Side-chain replacements in a nanobody against a Rozella allomycis protein

The target is an NAD(P)-binding domain-containing protein from Rozella allomycis.

Target sequence: MKTNGLIVNISSLSGIYPFKGAPVYSASKAGIVSFTRALGDYAKKNGIRIACLCPSFAETKLLKGVDKRLYEKYLIPISYVIKALEIALDDRSINGVCLRITPEFKIDVYPKSKL

Starting nanobody, numbered sequentially rather than by an antibody scheme: QVQLQESGGGLVQAGGSLRLSCAASGNTFRILTMGWYRQAPGKERELVASIISKDLTNYADSVKGRFTISRDNAKNTVYLQMNSLKPEDTAVYYCAAEPLRRSSGSYGDAYSYDYWGQGTQVTVSS

Predicted complex (target, then binder):
């Protein structure tokens, strides 16, 4: 292994753009986003990377009990979330940031500028 | 800088087929996503299909089962195979491409593609 480890936190787009159908969930996911972004420099100094995945809804059991009409247009295939994980593993510049996986099936890096 | 050049548009009868091609040139090694949009007269430009890789494709509901997007990374070219064409498919078709880019943090911030072709006309007669 030529690379140090990578910690990948699982958040949500709801941690960036609150989902009104689940405000407590949104708040907890916002904490994960902030935690990941705050720790990038510390992780690098300790020879590791830290990143966060912020997917749209991937139809997991975490949505059990939520009205489908609130989330169905935001469903994405889990294969896109897996692709984002592969990008984080392969691109060593991904540290202290999030990968968003959007309802339009796009993957990008959030935020534009690191703290 | 990336330049996109579409080809393969034209006039076809309903039920027919066309294959659009879009060749990317310039600094293409950072392109993540390519796709096709269309704009009919009096309508807004809409997504037709997008692709990151063979297994990572997205289609508008109106074209699912009829259109197939594919990509040849060695040639930096994306294709749109359009089968069972209908008059409502008549539009200017635009190729688009986007690198893995950083978002400004605004939700609505620029999910528009970074690079666009000039467009190719597809006309489906009944």
């Amino acid at each position: 292994m030529k690379t140090n480890g990578l910690i990948v936190n699982i958040s949500s787009l709801s941690g960036i753009y609150p989902f009104k159908g689940a405000p407590v969930y949104s708040a907890s996911k916002a904490g994960i986003v902030s935690f990941t972004r705050a720790l990038g420099d510390y992780a690098k100094k300790n020879g590791i990377r830290i990143a966060c995945l912020c997917p749209s809804f991937a139809e997991t059991k975490l949505l059990k009990g939520v009205d489908k009409r609130l989330y169905e247009k935001y469903l994405i295939p889990i294969s896109y979330v897996i692709k984002a994980l592969e990008i984080a593993l392969d691109d060593r510049s991904i540290n202290g940031v999030c990968l968003r996986i959007t309802p339009e099936f796009k993957i990008d890096v959030y935020p534009k500028s690191k703290l | 800088q990336v330049q996109l050049q579409e080809s393969g548009g034209g006039l076809v009868q309903a039920g027919g087929s066309l294959r659009l091609s879009c060749a990317a040139s310039g600094n293409t090694f950072r392109i993540l996503t390519m796709g096709w949009y269309r704009q009919a007269p009096g309508k807004e430009r809409e997504l037709v299909a997008s692709i990151i890789s063979k297994d990572l494709t997205n289609y508008a509901d109106s074209v699912k089962g009829r259109f197939t997007i594919s990509r040849d990374n060695a040639k930096n070219t994306v294709y749109l195979q359009m089968n069972s064409l209908k008059p409502e498919d008549t539009a200017v078709y635009y190729c688009a491409a986007e690198p893995l880019r950083r978002s400004s943090g605004s939700y609505g911030d620029a999910y528009s593609y970074d690079y666009w072709g000039q467009g190719t006309q597809v006309t489906v007669s009944s």

All structures and effects on binding described here are computed, and none has been measured.

(1) In this model, Leu32Gly/Thr57Arg appears to bind worse than the parent, here the starting nanobody. In the parent, CDR1 residue Leu32 rests against target Ile87 and Ile107, and the backbone of CDR2 residue Thr57 hydrogen-bonds to target Tyr80. Glycine would give up that hydrophobic contact, but the variant cannot be placed reliably, and neither replacement can be singled out.

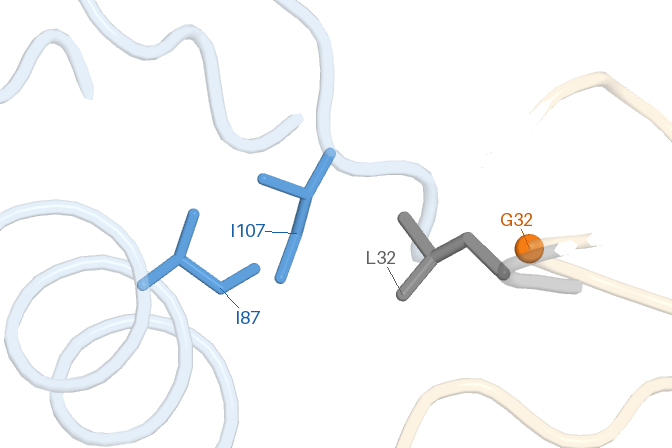
Leu32Gly beside target Ile87 and Ile107, with the old side chain gray, the new residue orange and target residues blue. The close-ups each come from a single predicted structure, whose polar contacts are dashed; the text follows the consensus of the predictions, so the two can differ.

(2) The prediction for Leu32Arg/Ser104Thr is, in short, far worse. Binder Ser104 only grazes target Lys112 in the parent, whereas Leu32 meets two target isoleucines. A charged arginine probably suits that nonpolar patch poorly, although no dependable pose emerges and Thr104 may share the blame.

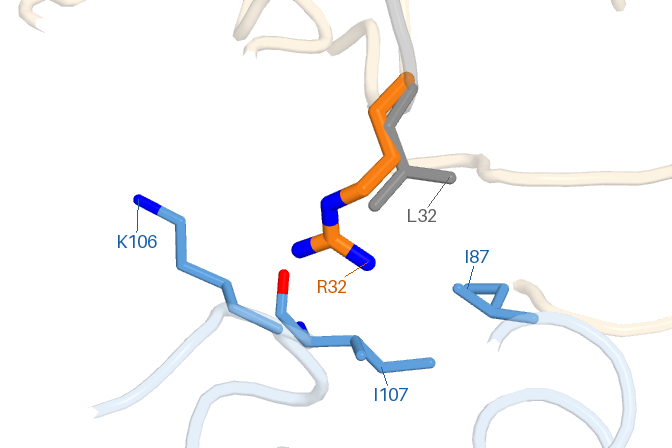
Leu32Arg with target Ile87, Lys106 and Ile107.

(3) Ile52Leu registers as a predicted regression from the parent. Binder Ile52, in CDR2, lies against target Tyr80, Lys83 and Ile107; where leucine would sit is uncertain. Since the two side chains have the same size and differ in branching, this site seems to select for shape.

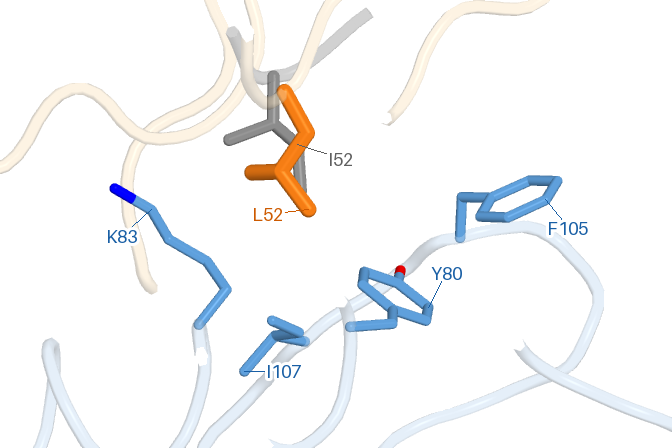
Ile52Leu with target Tyr80, Lys83, Phe105 and Ile107.

(4) The binder with Ser53Gly/Asn58Phe is expected to bind more avidly than the parent, and becomes the new parent. In CDR2, position 53 has no lasting target contact before or after. Phe58 lies against target Phe105, as asparagine did, and adds a backbone hydrogen bond to target Tyr80. The pose shifts, bringing binder Thr33, Tyr37 and Leu47 to target Lys106, Glu104 and Phe105, respectively, while binder Leu56 and Arg101 lose backbone hydrogen bonds. Pairing aromatic rings plausibly helps, though this variant alone cannot separate the replacements.

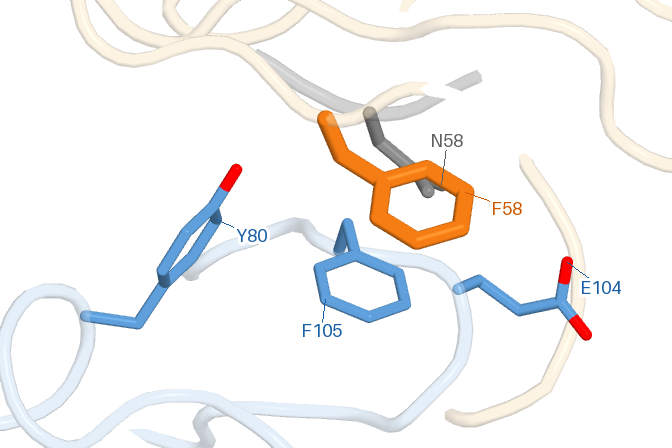
Asn58Phe with target Tyr80, Glu104 and Phe105.

(5) Given Arg30Gln, the model expects improved binding, and the replacement is carried forward. Neither arginine nor glutamine at this CDR1 position touches the target consistently. The binder sheds a positive charge, but the contacts do not explain the gain.

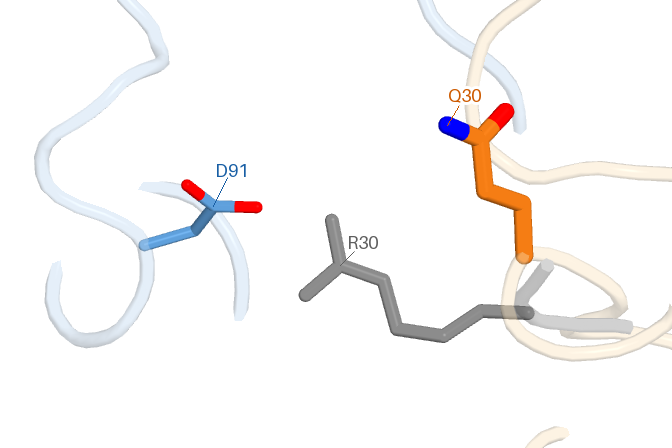
Arg30Gln with target Asp91.

(6) In this model, Glu98Thr/Ser112Trp appears to weaken binding. In CDR3, Thr98 stays against target Lys106 but lacks the glutamate's salt bridge, and Trp112 only brushes that lysine, to which the Ser112 backbone was hydrogen-bonded. Binder Tyr107 and Gly108 also lose contacts. A looser hold on target Lys106 is a likely cause, and either replacement could contribute.

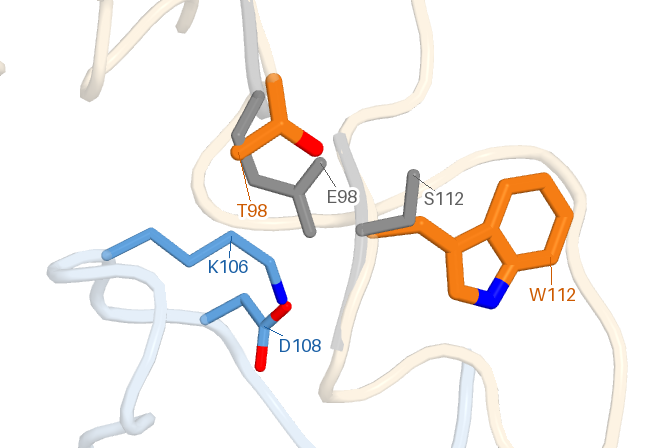
Glu98Thr/Ser112Trp with target Lys106 and Asp108.

(7) In a word, the prediction for Phe58Asn is worse. The restored asparagine scarcely reaches target Tyr80 and Phe105, both engaged by Phe58. The pose shifts, and binder Leu32, Thr33 and Leu47 lose contacts, although Asp55 gains a salt bridge to target Lys83. Because binder Gly53 remains, this reversal indicates that the phenylalanine contributes in its own right.

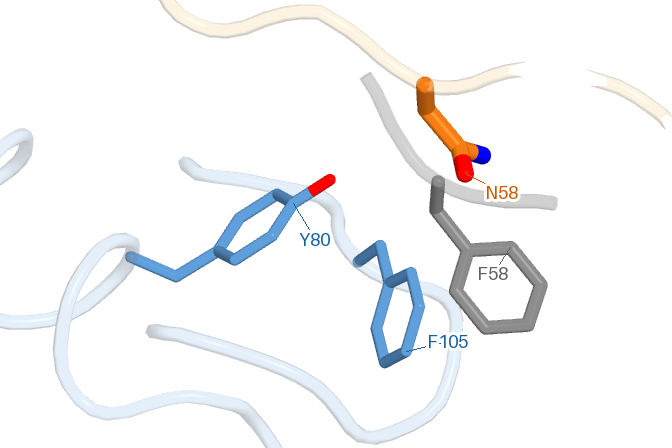
Phe58Asn with target Tyr80 and Phe105.

(8) Glu98Leu registers as a large predicted regression from the parent. Leucine contacts target Lys106 and Asp108 but cannot form the glutamate's salt bridge to the lysine, and binder Gly108, Asp109 and Ala110 lose backbone hydrogen bonds. Together with variant 6, this suggests that the charge pair helps seat CDR3 and outweighs any repulsion from target Asp108.

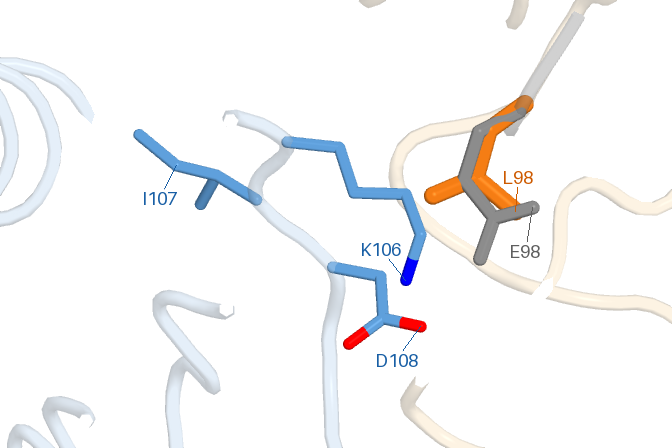
Glu98Leu with target Lys106, Ile107 and Asp108.

(9) The binder with Gly108His is expected to bind less avidly than the parent. The backbone hydrogen bond from this CDR3 glycine to target Arg100 gives way to a glancing contact with target Tyr17, and binder Asp109 loses its bond to target Lys106. Glycine may permit a close approach or loop conformation that histidine cannot.

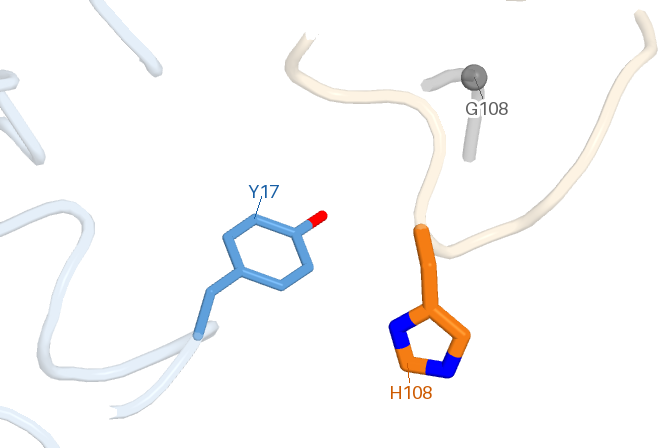
Gly108His with target Tyr17.

(10) Given Tyr113Leu, the model expects greatly diminished binding. In the parent, this CDR3 tyrosine lies along target Lys106 and hydrogen-bonds to the backbone of target Glu104. Leucine has neither ring nor hydroxyl, which may account for the loss, though the variant yields no trustworthy pose.

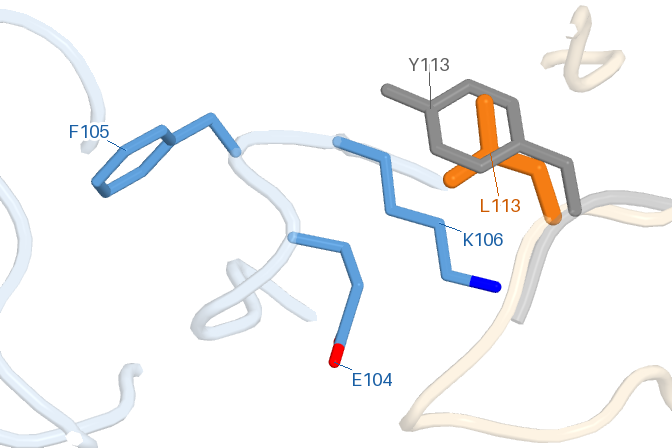
Tyr113Leu with target Glu104, Phe105 and Lys106.

(11) In this model, Phe58Val/Arg101Ile appears to leave binding far weaker. The parent's Arg101, in CDR3, forms a salt bridge with target Asp91, hydrogen-bonds to target Ser93 and leans on target Val109. Isoleucine cannot supply those polar interactions, and valine offers target Phe105 no ring. Either loss could matter, and the variant's placement is unresolved.

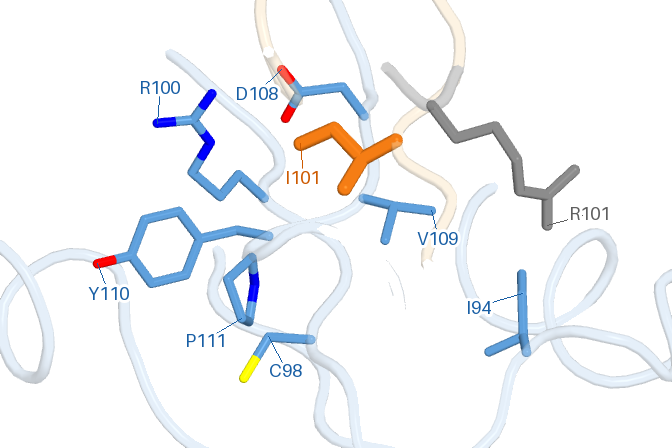
Arg101Ile with target residues including Ile94, Arg100, Asp108 and Val109.

(12) In a word, the prediction for Ser103Arg/Tyr107Asn is better, and both CDR3 replacements join the parent. Position 103 stays peripheral, skimming target Ser113 instead of Lys112. Asn107 retains the tyrosine's backbone hydrogen bond to target Arg100 and its contacts with target Tyr110 and Pro111, and adds a hydrogen bond to the backbone of target Lys112. Binder Arg102 also no longer sits near the like-charged target Lys106. Both changes could help, but neither replacement is tested alone.

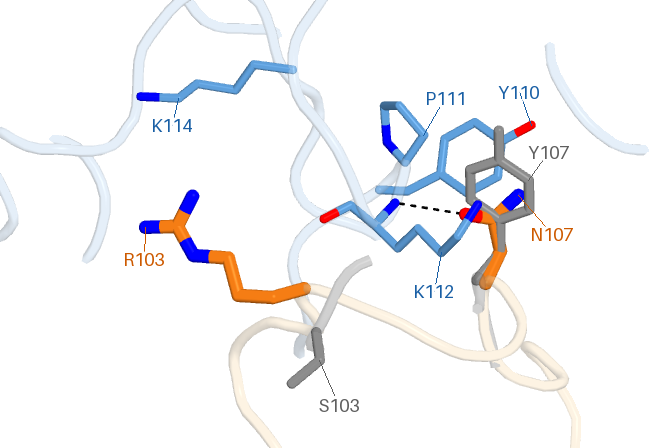
Ser103Arg/Tyr107Asn with target Tyr110, Pro111, Lys112 and Lys114.

(13) Arg101Tyr/Asn107Tyr registers as a large predicted regression from the parent. Binder Tyr101 still reaches target Asp91, Ser93 and Val109, but a hydrogen bond replaces the salt bridge. Binder Tyr107 loses the asparagine's hydrogen bonds and only grazes target Arg100 and Tyr110. The decline may reflect weaker polar interactions at either position.

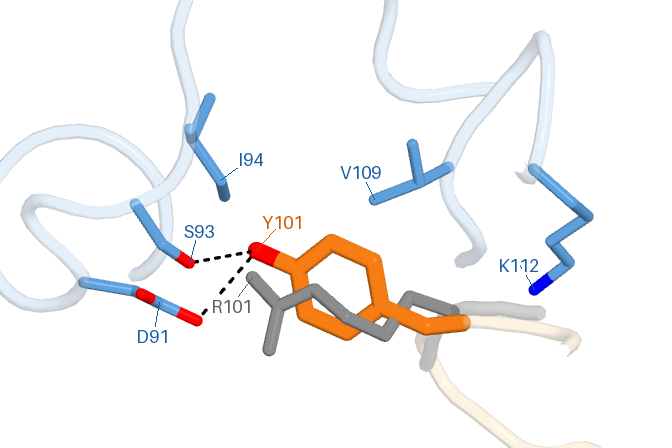
Arg101Tyr with target Asp91, Ser93, Ile94, Val109 and Lys112.

(14) The binder with Phe58Leu is expected to bind less avidly than the parent. Leucine keeps contact with target Phe105 and nestles against target Pro77 and Tyr80, yet the backbone hydrogen bonds from binder positions 57 and 58 to that tyrosine disappear. Hydrophobicity alone therefore seems insufficient; the ring may also position the neighboring backbone.

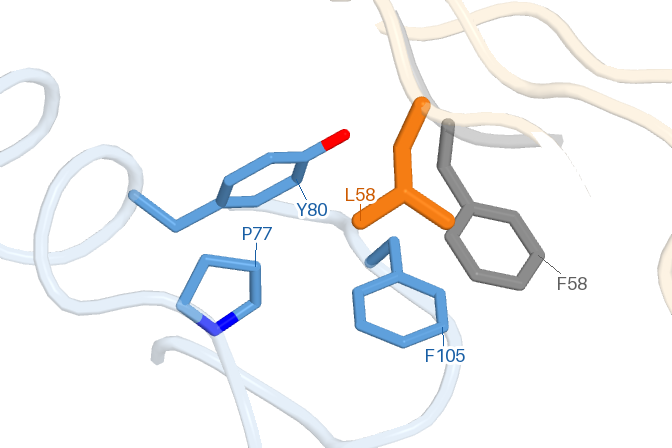
Phe58Leu with target Pro77, Tyr80 and Phe105.

(15) Given Phe58Asn/Arg101Tyr, the model expects sharply diminished binding. Binder position 58 loses its hold on target Tyr80 and Phe105, and Leu47 and Ser50 lose contacts nearby. Binder Tyr101 meets target Ile87 and Val109 but again trades the salt bridge with target Asp91 for a hydrogen bond. Variant 7 implicates Asn58, and the missing charge may add to the cost.

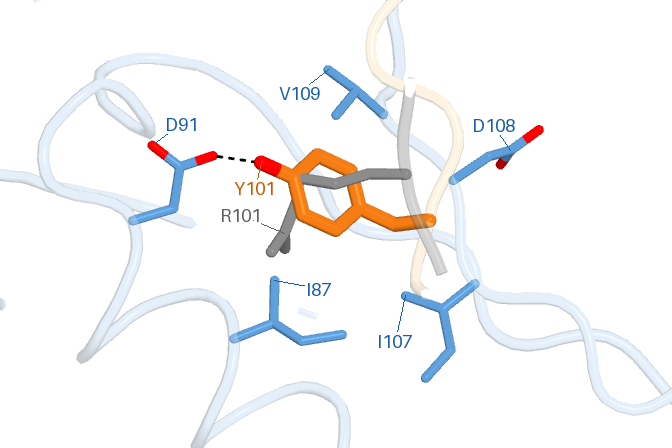
Arg101Tyr with target Ile87, Asp91, Ile107, Asp108 and Val109.

(16) In this model, Phe58Asn/Tyr113Lys appears to bind far worse than the parent. Binder Asn58 keeps only faint contact with target Tyr80 and Phe105. Binder Lys113 preserves the hydrogen bond to the backbone of target Glu104 but rests on that residue instead of target Lys106. Binder Thr33, Leu47 and Ser50 also lose contacts. Removing either aromatic ring plausibly contributes.

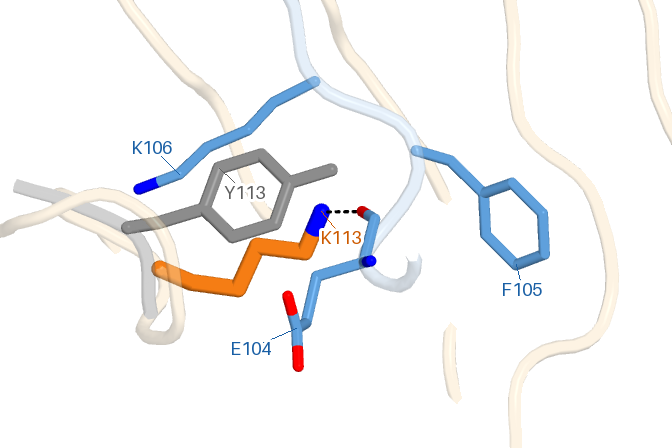
Tyr113Lys with target Glu104, Phe105 and Lys106.

The best design is variant 12, which carries Arg30Gln/Ser53Gly/Asn58Phe/Ser103Arg/Tyr107Asn. It is predicted to bind far better than the starting nanobody, with moderate confidence in the modelled interface.

Final sequence: QVQLQESGGGLVQAGGSLRLSCAASGNTFQILTMGWYRQAPGKERELVASIIGKDLTFYADSVKGRFTISRDNAKNTVYLQMNSLKPEDTAVYYCAAEPLRRRSGSNGDAYSYDYWGQGTQVTVSS

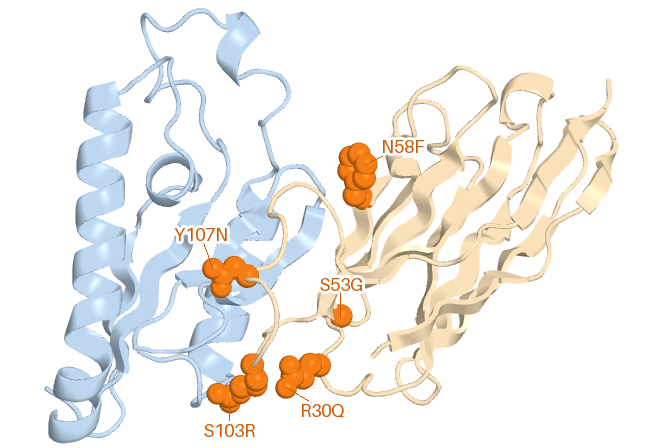
The final complex, with the target pale blue, the binder pale orange and side chains that differ from the start as orange spheres.

The predictions favor a binder that covers target Tyr80, Phe105 and Ile107 with closely fitting nonpolar side chains. Binder position 58 does better with phenylalanine than with asparagine or leucine, and position 52 better with isoleucine than with leucine. Leu32 also seems worth keeping, although it is replaced only in combinations.

In CDR3, the predictions favor acidic Glu98 against target Lys106, aromatic Tyr113 beside target Glu104 and Lys106, and small Gly108 where the loop's backbone bonds to the target. Paired replacements lend weaker support to basic Arg101 against target Asp91 and to Asn107 reaching the backbone of target Lys112. Binder Gln30 is preferred to arginine for reasons the contacts do not reveal. The changes to avoid are those that remove these salt bridges or aromatic rings, add bulk at binder position 108, or disturb backbone hydrogen bonds in the final pose, even when the new side chain still touches the target.